# Mutations at a Nanobody Interface with the Bacterial Protein H6739_17120

A tryptophan flanked by arginines marked the site on the target, the bacterial UPF0102 protein H6739_17120. It lay on a strand, near the end of a helix and an adjoining loop. The binder was a nanobody, numbered here sequentially rather than by an antibody scheme. All structures and binding outcomes were computer predictions, and none was measured.

Target sequence: MPSARRRAAYRAGLDAEERVAEHLEAAGWRIIARRWRGGRGELDLIARDGSRLRFVEVKLRQPGDPVGLECVSGHKLRRLRSAAEAFLMGYDGPLREACLMVALVEPGPDGVAIHLLDDPD

Starting nanobody: QVQLQESGGGLVQAGGSLRLSCAASGSSVSTSTITWYRQAPGKQREWVATMLTNGNTNYASSVEGRFTLSRDNAKNTVYLQMNSLKPEDTAVYYCNLIRRGDEYWGQGTQVTVSS

Here is the predicted structure of the unmutated complex.
């Protein structure tokens, strides 16, 4: 049977995703999809600001975890890019910019801190 | 000019169903990304569901299994079928259309679910 720890970890992941969505919307982004599956992967959030898109991976950071984009393995990045390409096949319109983004969520005593890291390639 | 008109809102008892319509003019729904958002009084606008141009659909976890997107290209209309409605689904529902990077909104339609 599922443990209370497993259920708590699942809910923590959902909470982190919601906090990132709120953070992105406060910064002017609009969420247009969540937990989007396509290609060989899944994107936690897809956000739009005019002609720009961000394909967002939410990562709950633990003490001692690496910072920056190296926090996501090359294998994971390939899966995220595959999903982003699949999304773009159904997305109409000229884009000026589309890239992956990693949102690092750091829990703290006064809530969470969110750090947004673009992958320009 | 692209215009969107939502309809189909109203008052319904919990457990009931409504079908919202988003009729577009000036752009084809078949070549556009259609998104539904909702906003309850005093709350932030919430993403509900998205239909891509290839017909792929994606739903918020709070509505998955209860809400279904569809489109009728001949009527240039996207539908949101809402089943098993709950009081927490009460909100103004907005249709959003994205085409060629531009974004368009309807005026919204009120959905009220009574217990």
């Amino acid at each position: 049977m599922p443990s209370a720890r497993r259920r708590a970890a699942y809910r923590a992941g959902l909470d982190a995703e919601e906090r990132v969505a709120e953070h992105l919307e406060a910064a002017g982004w609009r969420i247009i999809a969540r937990r989007w599956r396509g290609g060989r992967g899944e994107l936690d959030l897809i956000a739009r600001d005019g002609s720009r898109l961000r394909f967002v991976e939410v990562k709950l950071r633990q003490p001692g975890d690496p910072v920056g984009l190296e926090c996501v393995s090359g294998h994971k990045l390939r899966r995220l890019r595959s999903a982003a390409e699949a999304f773009l096949m159904g997305y109409d319109g000229p884009l000026r910019e589309a890239c992956l983004m990693v949102a690092l969520v750091e829990p703290g005593p006064d809530g969470v801190a969110i750090h947004l890291l673009d992958d320009p390639d | 000019q692209v215009q969107l008109q939502e309809s189909g809102g109203g008052l319904v008892q919990a457990g009931g169903s409504l079908r919202l319509s988003c009729a577009a003019s000036g752009s084809s729904v078949s070549t556009s990304t259609i998104t539904w958002y909702r906003q309850a009084p005093g709350k932030q606008r919430e993403w509900v569901a998205t239909m891509l141009t290839n017909g792929n659909t994606n739903y918020a976890s709070s509505v998955e299994g209860r809400f279904t997107l569809s489109r009728d290209n001949a009527k240039n209309t996207v539908y949101l079928q809402m089943n098993s409605l709950k009081p927490e689904d009460t909100a103004v529902y907005y249709c959003n259309l994205i085409r060629r990077g531009d974004e368009y909104w309807g005026q919204g339609t009120q959905v009220t679910v009574s217990s």

In the starting model, the nanobody's framework residues Tyr37, Trp47 and Trp105 lay against the target strand running from Arg30 to Arg34. Of the binding loops, CDR2 covered target Trp36, Phe87 and Gly90, while CDR3 reached Arg48 and the loop around Asp92. Each nanobody mutant was compared with the baseline, the best design up to that point.

## 1. Thr33 to Ile and Glu103 to Tyr

Thr33 in CDR1 grazed target Gly90, Tyr91 and Asp92, while Glu103 in CDR3 formed salt bridges with target Arg30 and Arg48. The mutant was less likely to bind, by the model, and had no reliable pose. Removing the acid from between the arginines was a plausible cause, although the mutations were not separated.

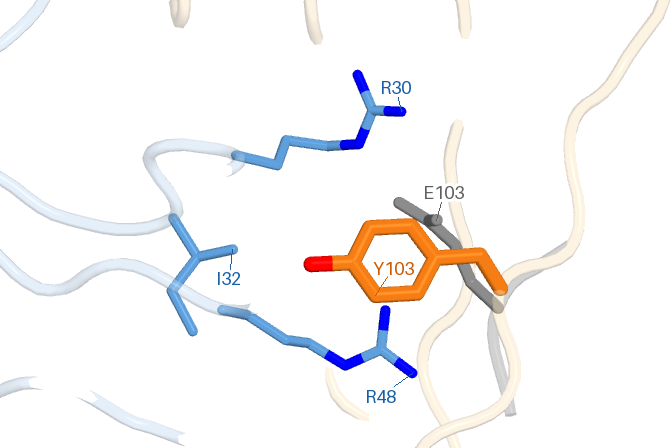
Glu103 to Tyr overlaid on the baseline pose near Arg30 and Arg48, with the old side chain gray, the new one orange and target residues blue. Only one of the repeated predictions is pictured each time, with dashes for its possible hydrogen bonds; some don't hold up in repeat predictions, and the text doesn't count them.

## 2. Asn58 to Ser and Ile98 to Leu

Asn58 in CDR2 hydrogen-bonded to the backbone of target Arg34 and touched Trp36; Ile98 in CDR3 rested against target Arg48. The model judged this pair less likely to bind. No dependable pose emerged to show which modest change was responsible.

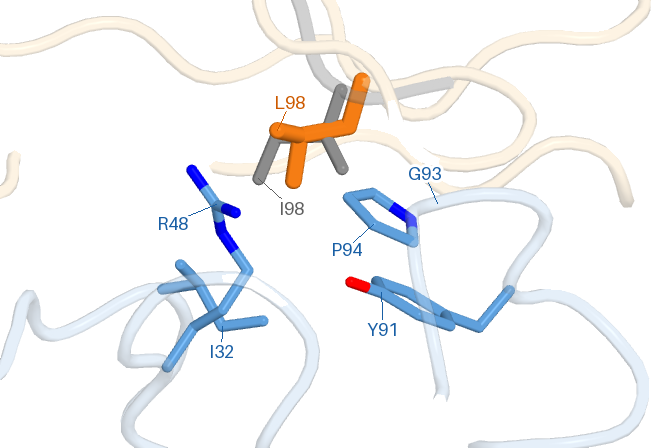
Ile98 to Leu beside target Arg48, Tyr91 and Pro94.

## 3. Thr31 to His and Thr50 to Asn

Thr31 in CDR1 brushed target Asp92, and Thr50 in CDR2 hydrogen-bonded to the backbone of target Ile32. Binding became less likely in the model. Both replacements were larger, but with the pose uncertain, neither could be blamed.

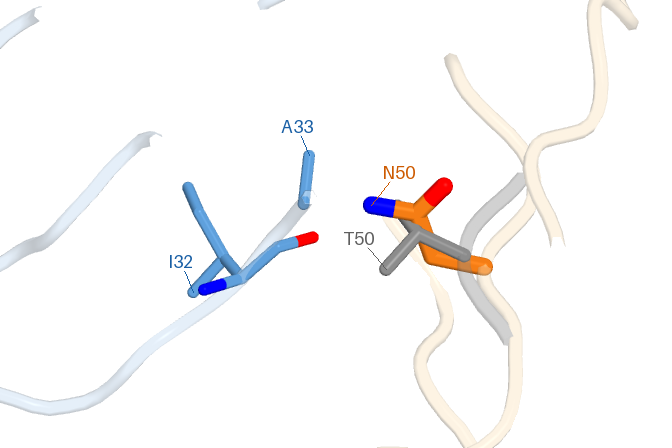
Thr50 to Asn overlaid on the baseline pose near target Ile32 and Ala33.

## 4. Leu52 to Ile

Leu52 in CDR2 lay against target Trp36, Phe87 and Gly90. By the model, its isomer was less likely to bind and found no settled pose. Isoleucine branches closer to the backbone, which may have fitted poorly with the neighbouring residues of this baseline.

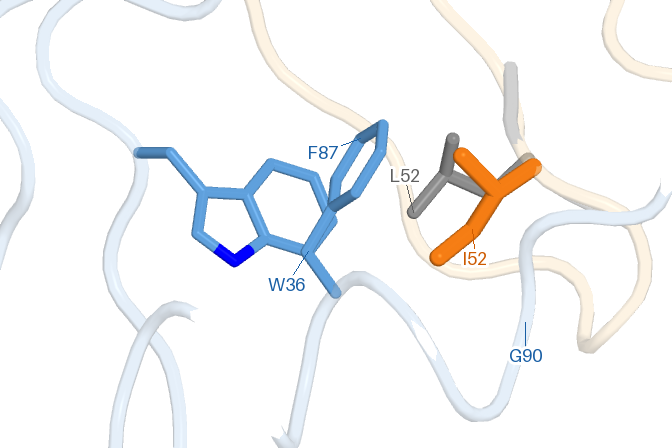
Leu52 to Ile against target Trp36, Phe87 and Gly90.

## 5. Ile98 to Met and Arg100 to Ser

Ile98 touched target Arg48, while Arg100, also in CDR3, paired backbone to backbone with target Asp92 and lay against Pro94. The model found this mutant far more likely to bind, and it became the baseline.

Met98 kept the contact with target Arg48 and reached Tyr91, Gly93 and Pro94. Ser100 kept the backbone pairing and added a hydrogen bond to target Asp92, whose backbone now also engaged nanobody Thr33 and Gly101. Nanobody Arg99 lost its salt bridge to that aspartate. A flexible methionine and a small serine together probably let CDR3 settle closer to the target loop.

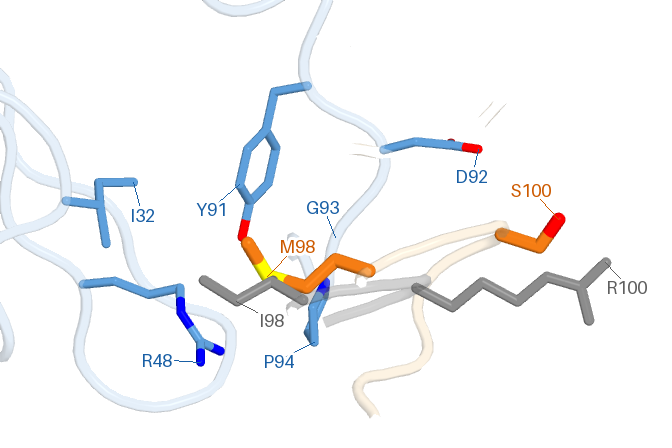
Ile98 to Met and Arg100 to Ser near target Arg48, Tyr91, Asp92 and Pro94.

## 6. Asn58 to Asp and Gly101 to His

Asn58 bonded to the backbone of target Arg34 beside Trp36, and Gly101 in CDR3 paired with the backbone of target Asp92. The result was far less likely to bind, by the model, with no trustworthy pose. Aspartate lacks asparagine's hydrogen-bond donor, and histidine may have crowded the loop; either could have mattered.

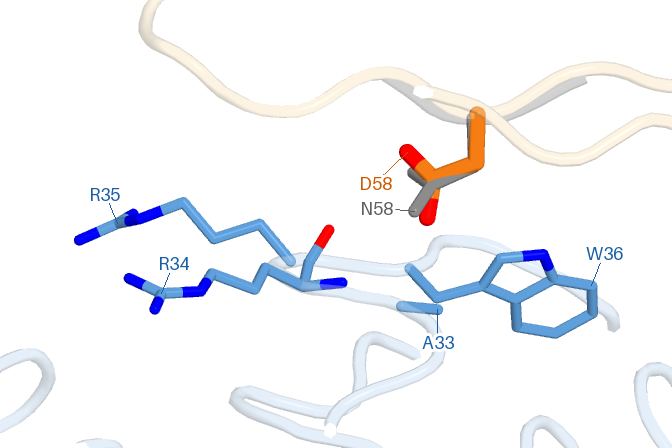
Asn58 to Asp overlaid on the baseline pose near target Arg34 and Trp36.

## 7. Gly101 to Ser

Gly101 met the target through its backbone hydrogen bond with Asp92. Serine made binding more likely in the model and was carried forward. It only grazed target Pro94, and although nanobody Thr33 gained contact with target Tyr91, other loop contacts lapsed. These shifts did not explain the gain; serine may have steadied CDR3.

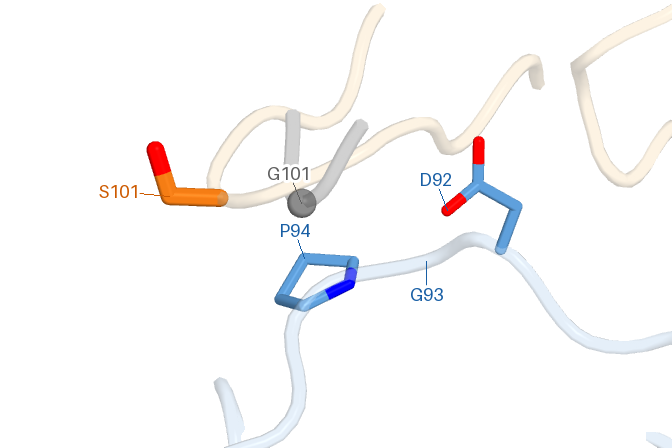
Gly101 to Ser beside target Asp92, Gly93 and Pro94.

## 8. Asn58 to Lys and Met98 to Leu

Asn58 touched target Ala33 and Trp36 and bonded to the Arg34 backbone, while Met98 spanned target Arg48, Tyr91 and Pro94. The model rated the mutant far less likely to bind and could not place it reliably. Lysine brought length and positive charge to an arginine-rich strand, and leucine shortened the reach of position 98, so both were suspect.

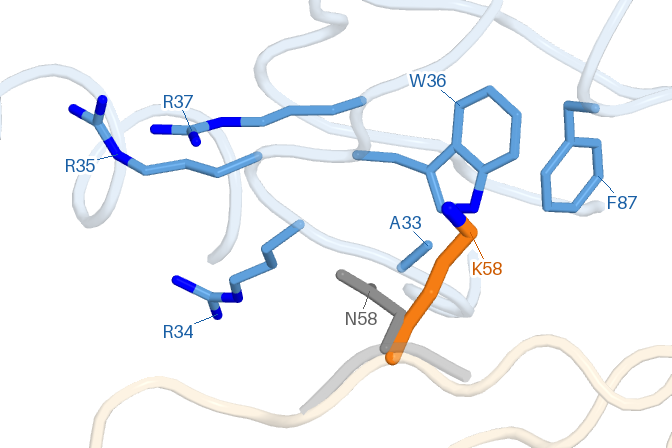
Asn58 to Lys overlaid on the baseline pose near target Arg34, Arg35, Trp36 and Arg37.

## 9. Ser100 to Trp

Ser100 paired backbone to backbone with target Asp92. With tryptophan, modelled binding was far less likely and the pose was unresolved. The starting arginine had fitted here, so the rigid breadth of the indole, more than its length, probably interfered.

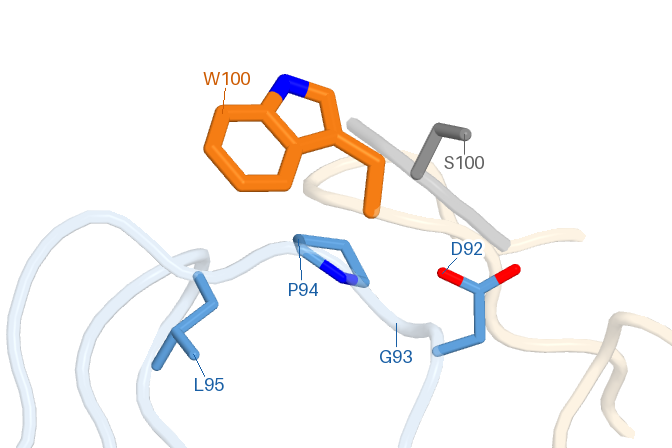
Ser100 to Trp overlaid on the baseline pose near target Asp92 and Pro94.

## 10. Ser32 to Ala and Thr53 to Ser

Ser32 in CDR1 had no persistent target contact, whereas Thr53 in CDR2 touched target Gly90 and hydrogen-bonded to its backbone. This mutant was more likely to bind, by the model, and replaced the baseline. Ser53 preserved the bonds to target Gly90 and added one to Asp92, which Ala32 just brushed. Shedding a methyl group may have freed the hydroxyl to reach the acid, though alanine could also have contributed.

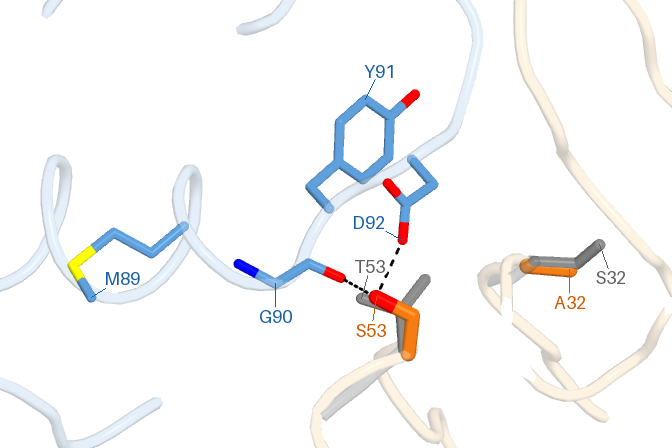
Thr53 to Ser and Ser32 to Ala near target Gly90 and Asp92.

## 11. Thr35 to Ile, Leu52 to Ile and Asn58 to Ser

Thr35 in CDR1 made no lasting contact. Leu52 covered target Trp36, Phe87 and Gly90, and Asn58 touched target Ala33, Arg34 and Trp36. The model considered the combination more likely to bind, and all three mutations were kept.

Ile35 now rested on target Ile32, a natural hydrophobic pairing. Ile52 retained leucine's partners, and Ser58 held the target's Arg34 backbone and Trp36. Nanobody Thr33 gained a hydrogen bond to target Gly90, while Ser53 lost its bond to Asp92. Ile52 and Ser58 had appeared in earlier unfavorable mutants, so their effects probably depended on the surrounding sequence.

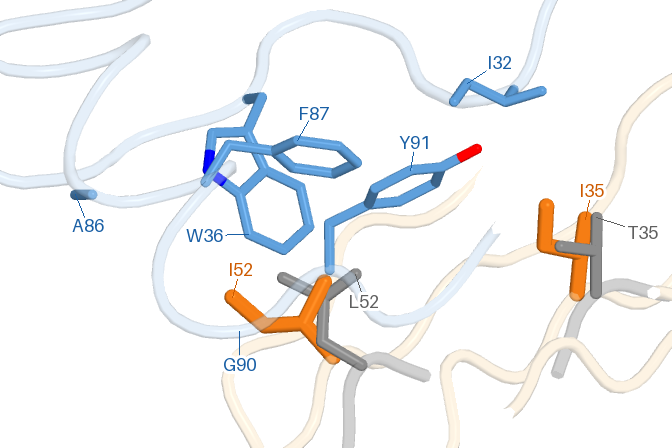
Leu52 to Ile and Thr35 to Ile against target Ile32, Trp36, Phe87 and Gly90.

## 12. Ile35 to Met and Ser58 to Met

Ile35 lay on target Ile32, and Ser58 bonded to the target's Arg34 backbone beside Trp36. The two methionines left the nanobody far less likely to bind in the model, without a credible pose. Both were longer, and Met58 had no hydroxyl, so crowding or a lost hydrogen bond may have been responsible.

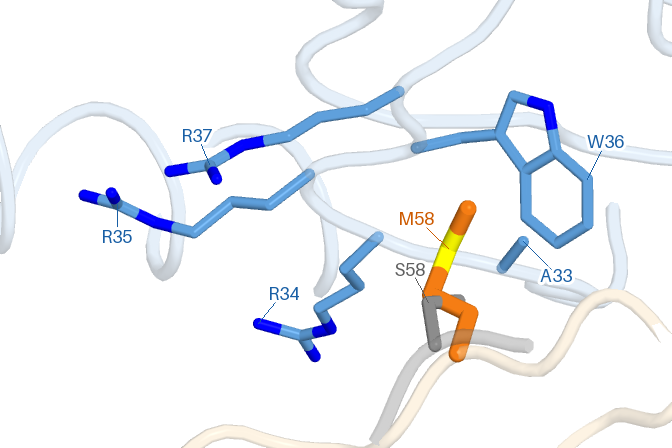
Ser58 to Met overlaid on the baseline pose near target Arg34 and Trp36.

## 13. Thr33 to Asp and Ser53 to Leu

Thr33 hydrogen-bonded to the backbones of target Gly90 and Asp92 and touched Tyr91; Ser53 paired with the Gly90 backbone. By the model, binding was far less likely, and no firm pose remained. Asp33 would have put negative charge near backbone carbonyls and target Asp92, although this pair alone could not establish the cause.

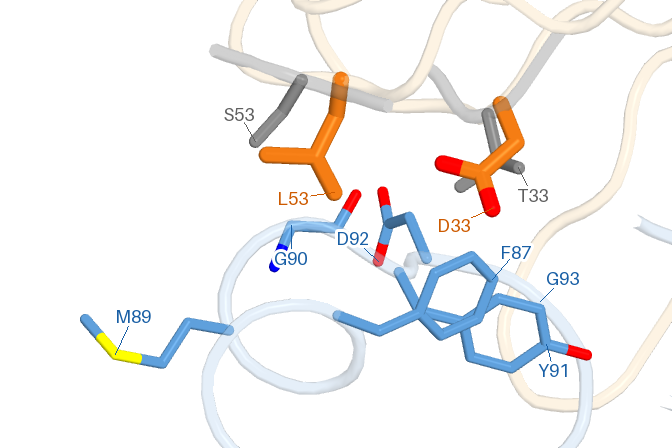
Thr33 to Asp and Ser53 to Leu overlaid on the baseline pose near target Gly90, Tyr91 and Asp92.

## 14. Thr50 to Asn and Arg99 to Asp

Thr50 bonded to the backbone of target Ile32, and Arg99 in CDR3 lightly touched target Asp92. The mutant proved far less likely to bind, by the model. Asn50 kept its hydrogen bond, but nanobody Thr33 and Ser58 lost theirs to target Gly90 and Arg34, respectively. Asp99 skimmed target Asp92, Gly93 and Pro94. Repulsion between the aspartates was one possible reason, and displacement by the larger Asn50 another.

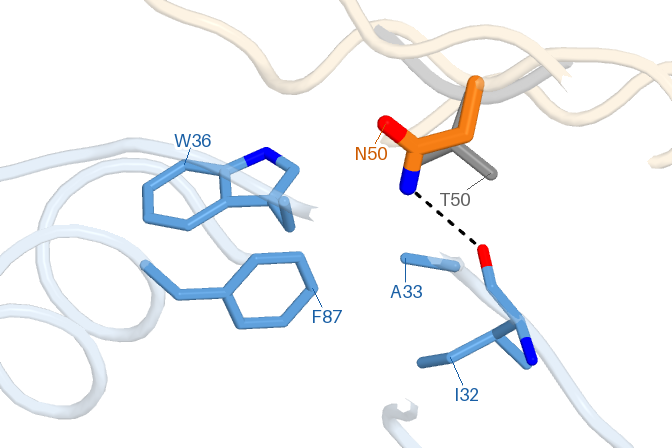
Thr50 to Asn beside target Ile32, Ala33 and Trp36.

## 15. Ser53 to Leu

Ser53 lay against target Gly90, backbone bonded to backbone. Leucine was about as likely to bind, by the model, and was not adopted. It kept both interactions, presumably because the backbone bond needs no particular side chain, while small gains and losses occurred elsewhere. This tolerance pointed to Asp33 as the main liability in mutant 13.

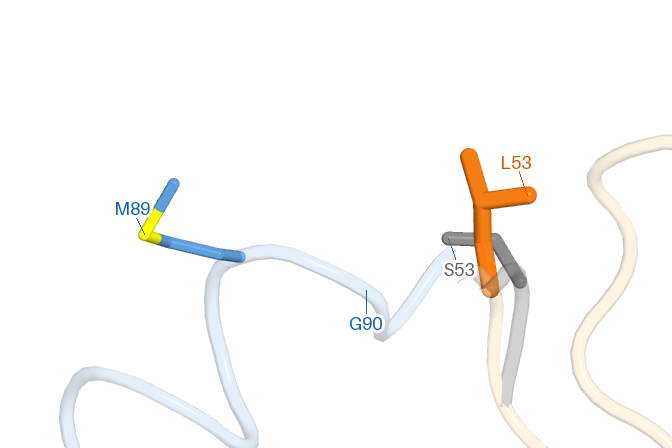
Ser53 to Leu beside target Met89 and Gly90.

## 16. Ile52 to Tyr and Asn56 to Asp

Ile52 contacted target Trp36, Phe87 and Gly90, while Asn56 in CDR2 touched Trp36 and hydrogen-bonded to the target's Arg37 backbone. The model made this pair far less likely to bind and offered no reliable pose. Tyrosine may have overfilled the space between the aromatic rings, or aspartate may have failed to replace the amide's bond.

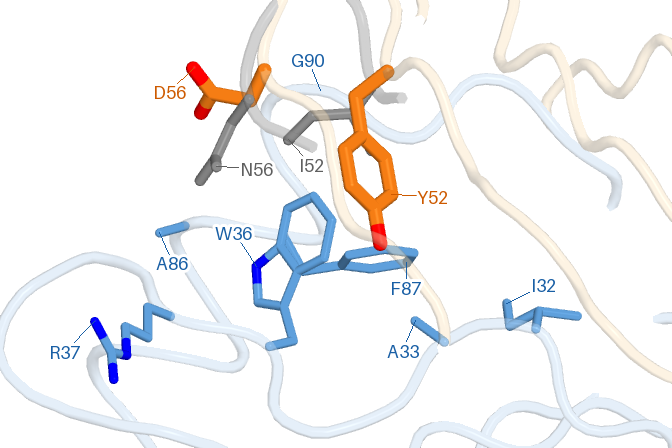
Ile52 to Tyr and Asn56 to Asp overlaid on the baseline pose near target Trp36, Arg37 and Phe87.

## 17. Thr31 to Ile and Glu103 to Asp

Thr31 grazed target Asp92, and Glu103 bridged target Arg30 and Arg48. Binding was far less likely, according to the model. Yet Ile31 still grazed the aspartate, and Asp103 kept the salt bridges. The shorter acid may have tugged on CDR3, since nanobody Ser100 lost a hydrogen bond to target Asp92, but the contacts gave no clear explanation.

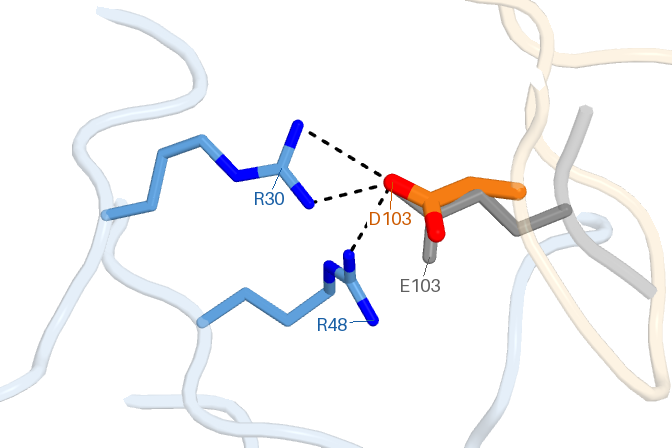
Glu103 to Asp beside target Arg30 and Arg48.

## 18. Ser58 to Leu

Ser58 hydrogen-bonded to the backbone of target Arg34 and touched Trp36. This single mutation made modelled binding far less likely and left the pose undefined. Leucine added bulk and could not make that bond. With the aspartate, lysine and methionine mutants, it suggested that the position needed a compact, neutral, polar side chain.

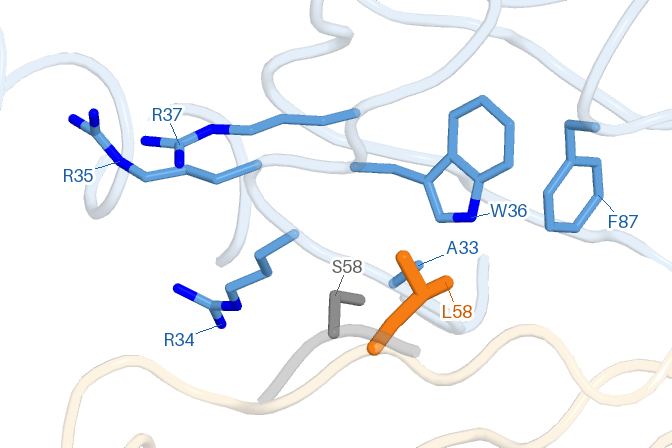
Ser58 to Leu overlaid on the baseline pose near target Arg34 and Trp36.

## 19. Ile52 to Met and Asn56 to Leu

Ile52 sat against target Trp36, Phe87 and Gly90; Asn56 touched Trp36 and bonded to the target's Arg37 backbone. By the model, the mutant was far less likely to bind. Met52 lost the tryptophan contact, while Leu56 kept it but gave up the hydrogen bond. Nanobody Thr33 also slipped from target Gly90 and Tyr91. Together, the mutations probably loosened the fit around the aromatic patch.

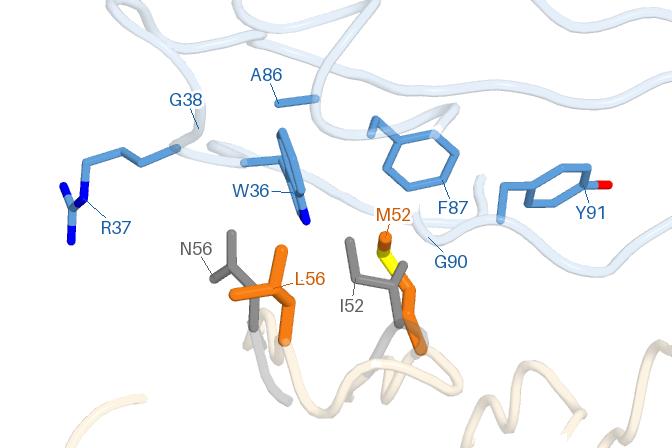
Ile52 to Met and Asn56 to Leu near target Trp36, Arg37 and Phe87.

## The resulting design and the preferences of the site

Mutant 11 was the best overall, far more likely to bind than the start, by the model, and with a confidently predicted interface. It carried Ala32, Ile35, Ile52, Ser53, Ser58, Met98, Ser100 and Ser101.

Final nanobody: QVQLQESGGGLVQAGGSLRLSCAASGSSVSTATIIWYRQAPGKQREWVATMISNGNTSYASSVEGRFTLSRDNAKNTVYLQMNSLKPEDTAVYYCNLMRSSDEYWGQGTQVTVSS

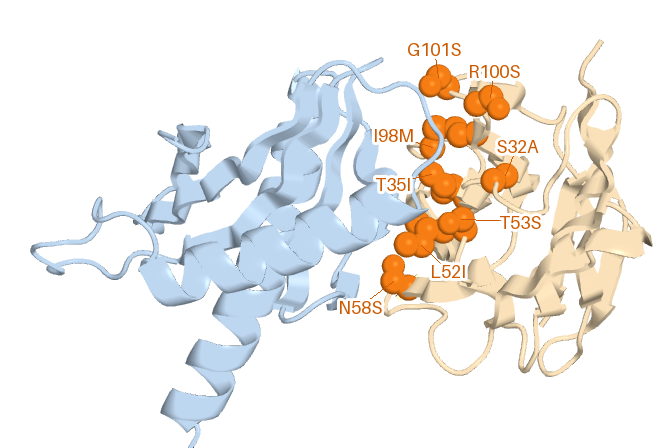
The final complex, with the target pale blue, the nanobody pale orange and side chains that differ from the start as orange spheres.

The predictions favored hydrophobic residues of fitting shape: nanobody Ile35 on target Ile32, Ile52 against target Trp36 and Phe87, and the flexible Met98 across target Arg48, Tyr91 and Pro94. Framework Tyr37, Trp47 and Trp105, never varied, covered the target strand, and Glu103 paired with target Arg30 and Arg48.

Around these, the predictions favored compact, neutral, polar side chains that could bond to exposed target backbone, namely the nanobody's Thr33, Thr50, Asn56 and Ser58. Serines at 100 and 101 suited the loop, both pairing with the backbone of target Asp92 in the final model, while position 53 accepted serine or leucine.

The clearest things to avoid were leucine at 58 and tryptophan at 100, each unfavorable alone. Paired mutations argued, less firmly, against acids at 33 or 99 near target Asp92, tyrosine or methionine at 52, and any replacement of Glu103.